The target was a four-helix bundle protein, possibly one domain of a larger chain, and the binder was a nanobody.

Target sequence: MPEAVNKKITGYRDLDVYQNLFRLMTVIITKVIIKLPKEEKFDLVSQMRRASKACPALLAEGFAKRYQKKHWSKYLDDCLGECNEMIHHLEAIIALYSQYYQSKQSLEMLIDQYDKCSRQLTKLKQSWVNYHKNDS

Starting nanobody: QVQLVESGGGLVQVGGSLRLSCVVSGSISRYDIMGWYRQAPGKRREMVADIFTEDLTFYAGSVKGRFTISRDNAKKTSYLQMNNVKPEDTGVYYCRLTSFLSYWGQGTQVTVSS

Modelled complex:
């Protein structure tokens, strides 16, 4: 059963994946992109700022529409896309800018966390598909 | 099976110090996030500190400069060093491990007295 309809899930803030994406957004904005060179201010920095904020925002918006399968699935897919974009950007930082970070372990950890969020989103999407399927 | 056990809670005087520990049993990854949360009576549980790596830590504004989170991956342990404690720091402190799922400890009481 989707957790969105029980007492423990009373709003989008109760979703584990939302909490994780919010934590990741905070880390990206306050600890990661600030180390990038000024040449990236209107490019990689801007793109990562947008994508990291989009992840939890898409869940907040989609949660309000979660009982309409088509709408919820679209928001989850869009959020999945933003997670993949963040993974790509973090890999770009490793490839181009690793010298600005104490070690690439922190960047690899963030990639792993976004990948886990992607898998949580996929499972959440499948749970809602199966839930509605069982009603027919 | 992952279990988290907090310890180190108790009574502490205003301005004093306390160190909380959280030992994780079961399999963990160095990429798992370890964190500390707290809940005062009648309040929602709030984040206190998260540690991703030694270089990536995050603190609630109310505890910045007073509390320090650290981790020892060999011992599967996170620590919360609480310095210059205030009455508003009173509450139940929970450790959290974020892997594929989030895991929570049972909590340890911290009471700040004047």

The site spanned two helical stretches of the target, Arg13 to Lys31 and Ser106 to Lys123, plus the loop residue Gln102. Numbering is sequential along each chain and follows no antibody scheme. All structures and binding outcomes here were predicted, and none was measured. Each design carried two changes to the parent, the best nanobody up to that point.

## Design 1

Tyr31Asn/Phe52Gly was predicted to bind far more weakly than the starting nanobody and could not be placed reliably. In CDR1, Tyr31 had hydrogen-bonded to target Glu108, while Phe52 in CDR2 had covered target Val27, Met109 and Leu110. Stripping the ring from that hydrophobic patch was a plausible cause.

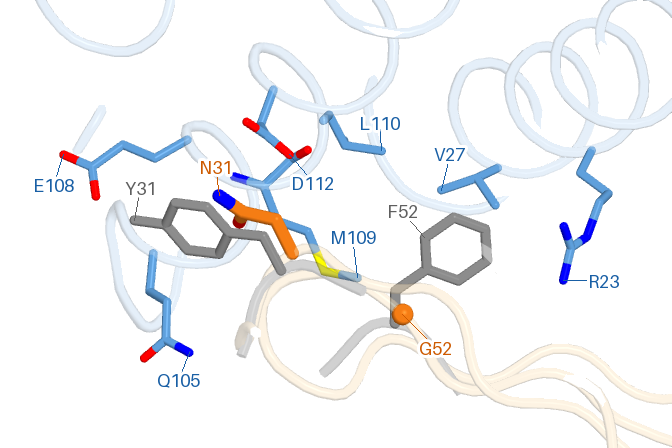
Tyr31Asn/Phe52Gly overlaid on the parent's pose near target Val27, Glu108, Met109 and Leu110, with old side chains gray, new ones orange and target residues blue. Dashes in these pictures mark polar contacts in a single prediction; some don't hold up in repeat predictions, and the text doesn't count them.

## Design 2

Ile33Glu/Ser99Glu was much less likely to bind, by the model, and found no convincing position. Ile33 in CDR1 had rested against target Arg23 and Gln113, whereas Ser99 in CDR3 only grazed target Lys116. Despite the basic neighbors, burying a carboxylate at 33 may have cost too much.

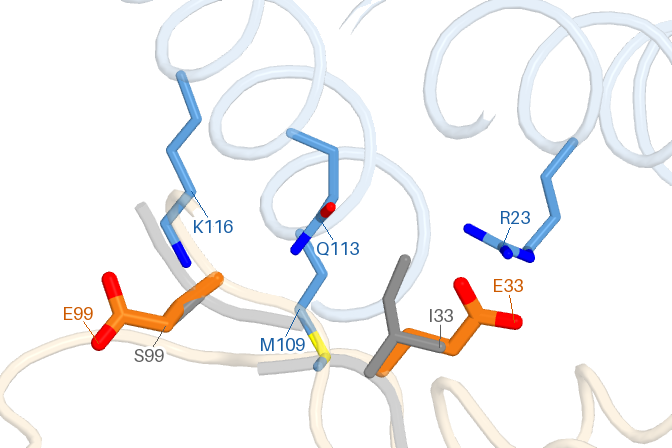
Ile33Glu/Ser99Glu with target Arg23, Met109, Gln113 and Lys116.

## Design 3

For Asp50Gln/Ser99Gln, predicted binding fell sharply, leaving the arrangement uncertain. Asp50 in CDR2 had formed a salt bridge with target Arg23, which neutral glutamine could not reproduce. That loss seemed a likelier cause than the peripheral change at 99.

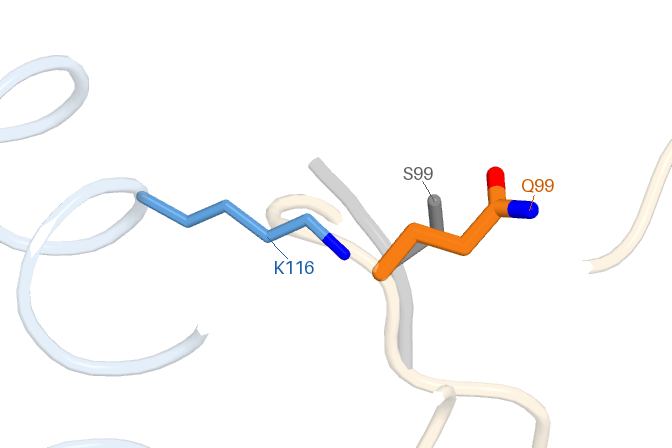
Ser99Gln overlaid on the parent's pose beside target Lys116.

## Design 4

Ile33Val/Phe100Leu was predicted to bind more tightly and became the parent. Val33 kept the contacts with target Arg23 and Gln113 and added Met109. In CDR3, Phe100 had touched target Arg119 and Lys123, with a backbone hydrogen bond to Gln120; Leu100 lay against Lys116 and Arg119 instead.

Target Arg23 also gained a hydrogen bond from binder Tyr37 and close contact with binder Asp50 and Phe52. The smaller hydrophobic side chains may have allowed a snugger fit, though neither could be credited alone.

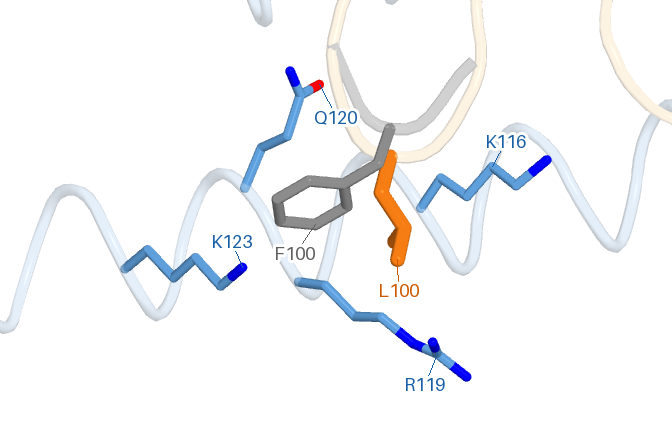
Phe100Leu with target Lys116, Arg119, Gln120 and Lys123.

## Design 5

Phe52Val/Leu100Tyr made binding far less likely, by the model, and no dependable complex emerged. The parent's Phe52 spanned target Arg23, Leu24, Val27, Met109 and Leu110, probably too broad a surface for valine. Tyrosine's bulk at 100 may also have contributed.

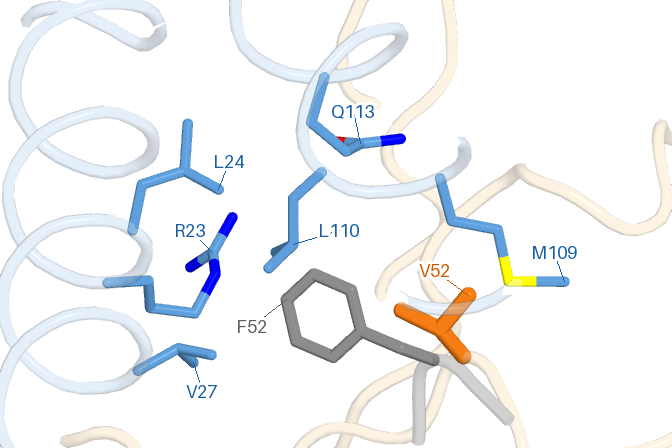
Phe52Val with target Arg23, Leu24, Val27, Met109 and Leu110.

## Design 6

With Thr53Leu/Thr57Ile, both in CDR2, the nanobody was predicted to bind more weakly. Leu53 reached target Met109 but gave up threonine's hydrogen bond to Ser106, apparently a poor exchange. Position 57 still only brushed target Lys31, and a new salt bridge from framework Arg44 to target Asp14 did not compensate.

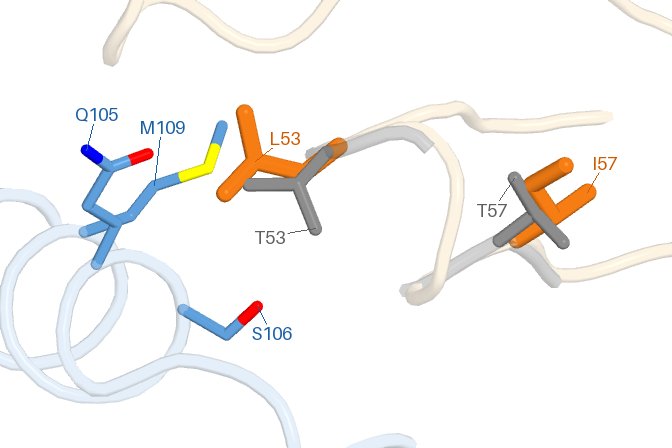
Thr53Leu/Thr57Ile with target Gln105, Ser106 and Met109.

## Design 7

Val33Gln/Thr53Leu was predicted to bind much more weakly, with no trustworthy placement. Leu53 again removed the hydroxyl that bonded to target Ser106, but design 6 had tolerated this better. Suspicion therefore fell on Gln33, a longer, polar side chain where valine had nestled among target Arg23, Met109 and Gln113.

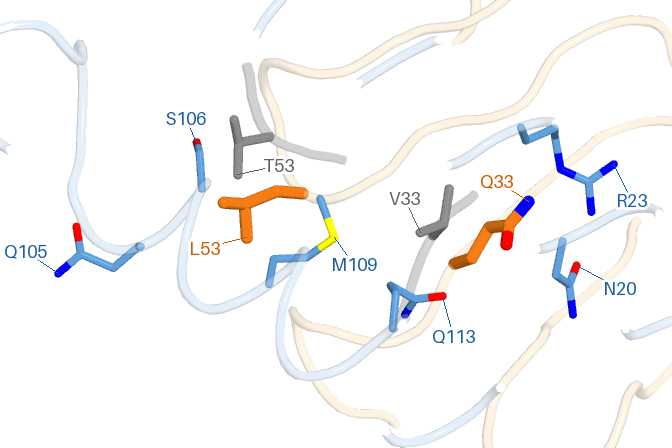
Val33Gln/Thr53Leu with target Arg23, Ser106, Met109 and Gln113.

## Design 8

The model rated Phe52Ile/Leu100Gln far less likely to bind and could not settle on an orientation. Isoleucine offered hydrophobicity without a broad, flat face for the patch around target Val27. Glutamine was probably also less suited than leucine to the aliphatic stems of target Lys116 and Arg119.

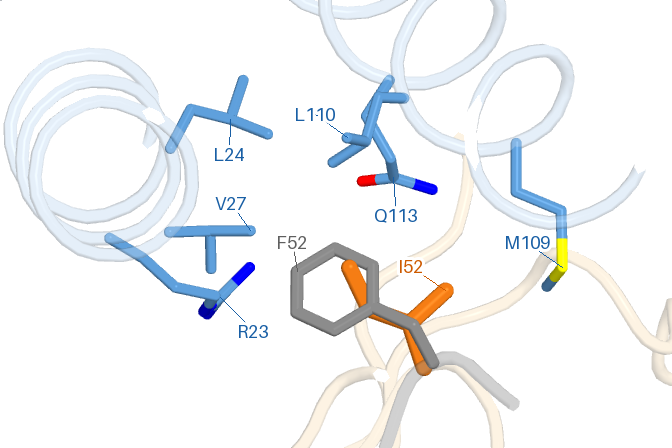
Phe52Ile with target Arg23, Leu24, Val27, Met109 and Leu110.

## Design 9

Tyr31Lys/Phe58Leu was more likely to bind, by the model, and was carried forward as the parent. Binder Lys31 gave up tyrosine's contacts with target Glu108 and Met109, but stayed against Asp112 and kept the backbone hydrogen bond to Gln113. Its charge may have suited this acidic edge, although no salt bridge appeared.

In CDR2, Leu58 retained phenylalanine's contact with target Thr26 and added Val27. Binder Thr98 settled against target Arg23, while Tyr37 lost its hydrogen bond there. Either change could have supplied the gain.

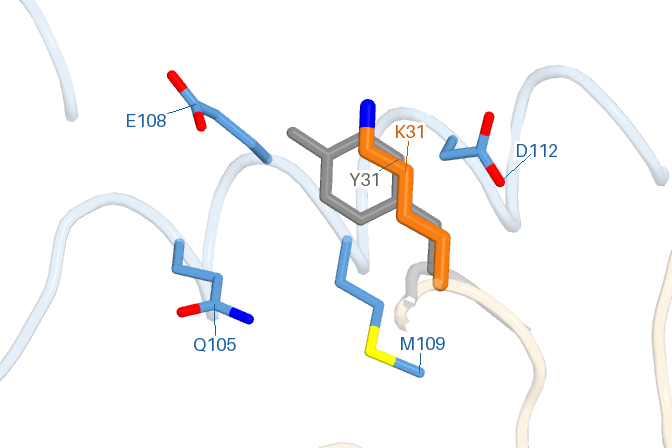
Tyr31Lys with target Gln105, Glu108, Met109 and Asp112.

## Design 10

Phe52Asp/Thr98Asp brought a steep drop in predicted binding, and the complex was poorly defined. Asp52 put a charge where the ring had met the hydrophobic patch, and Asp98 in CDR3 replaced a threonine that had hydrogen-bonded to target Arg23. Extra acids near that arginine evidently did not make up for these losses.

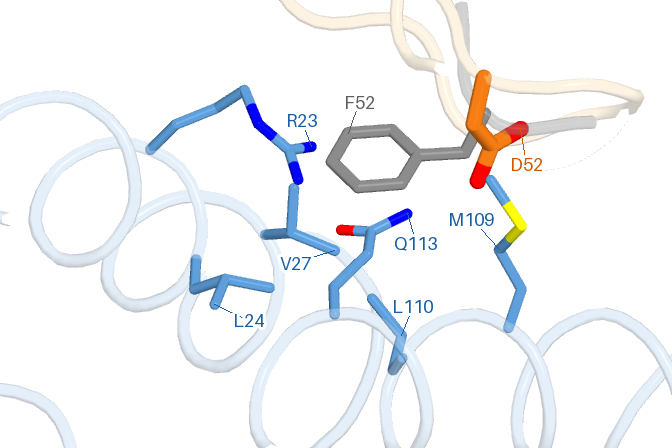
Phe52Asp with target Arg23, Leu24, Val27, Met109 and Leu110.

## Design 11

Arg96Glu/Ser99His was predicted to bind far more weakly. In CDR3, Arg96 had sat near the like charge of target Arg23, and Glu96 turned that into a salt bridge. However, arginine's own salt bridge to target Asp16 and hydrogen bonds to Gln19 and Asn20 disappeared, as did binder Ser102's bond to Asp16. With His99 only skimming target Lys116, this lost network was the likelier explanation.

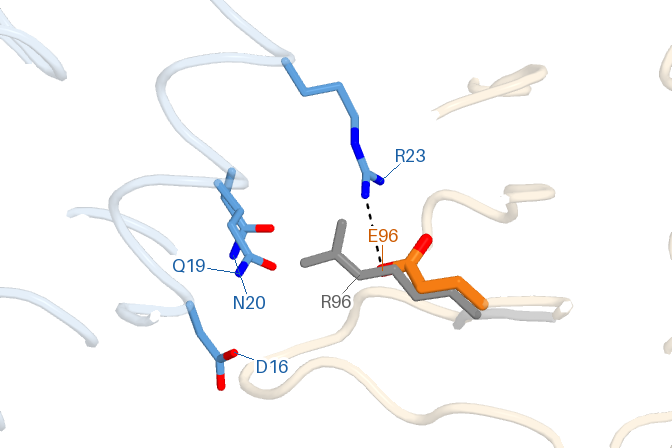
Arg96Glu with target Asp16, Gln19, Asn20 and Arg23.

## Design 12

Phe52Asn/Ser99Asn was much less likely to bind, by the model, which gave it no secure position. Ser99 had contributed little contact, so the probable cause was a small polar amide replacing the ring over target Leu24, Val27 and Leu110.

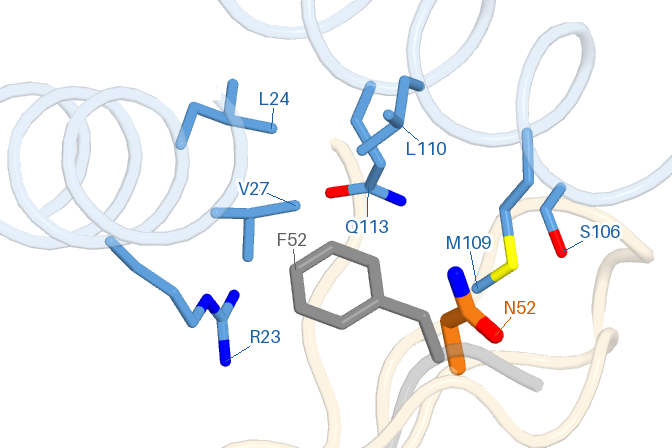
Phe52Asn overlaid on the parent's pose near target Leu24, Val27, Met109 and Leu110.

## Design 13

Predicted binding weakened with Thr57Asp/Ser102Val. Asp57 gained a salt bridge and a backbone hydrogen bond to target Lys31, but Val102 in CDR3 could only lean on target Asp16, to which serine had hydrogen-bonded. Binder Val33 and Phe52 also lost contact with target Arg23, suggesting that the gain at the rim came with a poorer central fit.

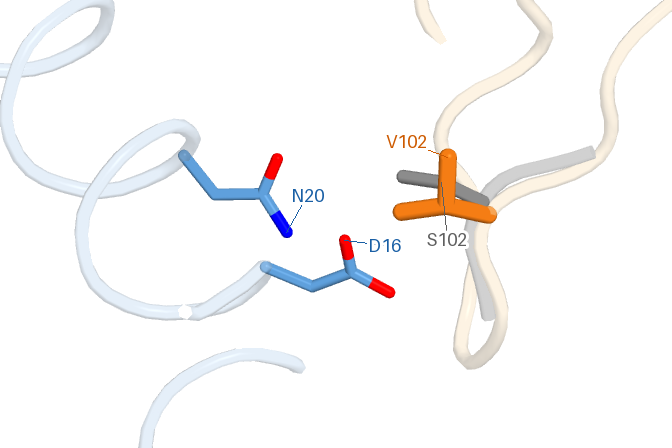
Ser102Val with target Asp16 and Asn20.

## Design 14

Asp32Glu/Ser102Thr was less likely to bind, by the model, although both changes were conservative. Glu32 in CDR1 lost aspartate's salt bridge to target Lys116, and Thr102 lost the hydrogen bond to target Asp16. Both interactions seemed to depend on side-chain shape as well as chemistry.

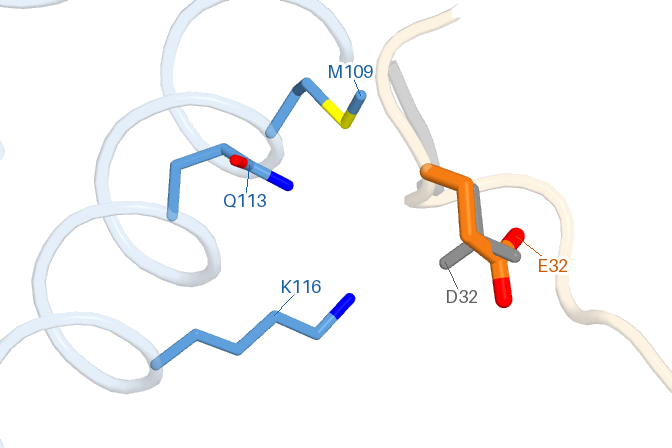
Asp32Glu with target Met109, Gln113 and Lys116.

## Design 15

Lys31Ile/Ser99Tyr was predicted to bind about as well as the parent, which was retained. Ile31 made no lasting contact where lysine had met target Asp112 and Gln113, but binder Arg30 formed a salt bridge with Asp112, perhaps compensating. Tyr99, like serine, hardly reached target Lys116.

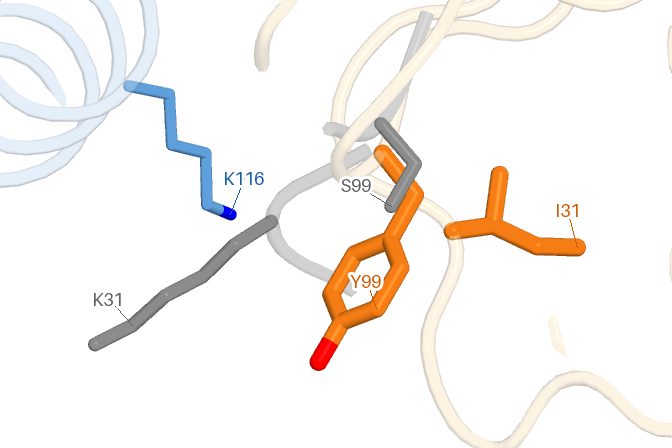
Lys31Ile/Ser99Tyr near target Lys116, with the parent overlaid on the new pose.

## The resulting nanobody

Design 9, carrying Tyr31Lys/Ile33Val/Phe58Leu/Phe100Leu, was the best overall. It was predicted to bind far more tightly than the starting nanobody, with a confidently modelled interface.

Final sequence: QVQLVESGGGLVQVGGSLRLSCVVSGSISRKDVMGWYRQAPGKRREMVADIFTEDLTLYAGSVKGRFTISRDNAKKTSYLQMNNVKPEDTGVYYCRLTSLLSYWGQGTQVTVSS

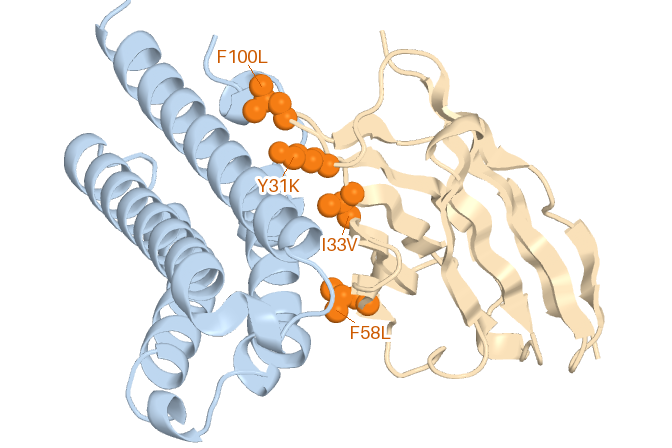
The final complex, with the target pale blue, the binder pale orange and side chains that differ from the start as orange spheres.

Because changes came in pairs, the preferences at single positions remained inferences. The predictions favored binder Phe52 over the target's Leu24, Val27, Met109 and Leu110, with compact hydrophobic residues alongside: Val33 by Arg23 and Met109, Leu58 by Thr26 and Val27, and Leu100 along Lys116 and Arg119. They also favored precise polar pairings: binder Asp50 and Thr98 with target Arg23, Asp32 with Lys116, Thr53 with Ser106, and Arg96 and Ser102 with Asp16. Binder position 31 was more accommodating, with lysine in the best design, and position 99 offered little contact.

The predictions argued against smaller or nonaromatic residues at 52, polar ones at 33, removing the charge at 50 and reversing it at 96. New salt bridges did not improve predicted binding in designs that lost established hydrogen bonds.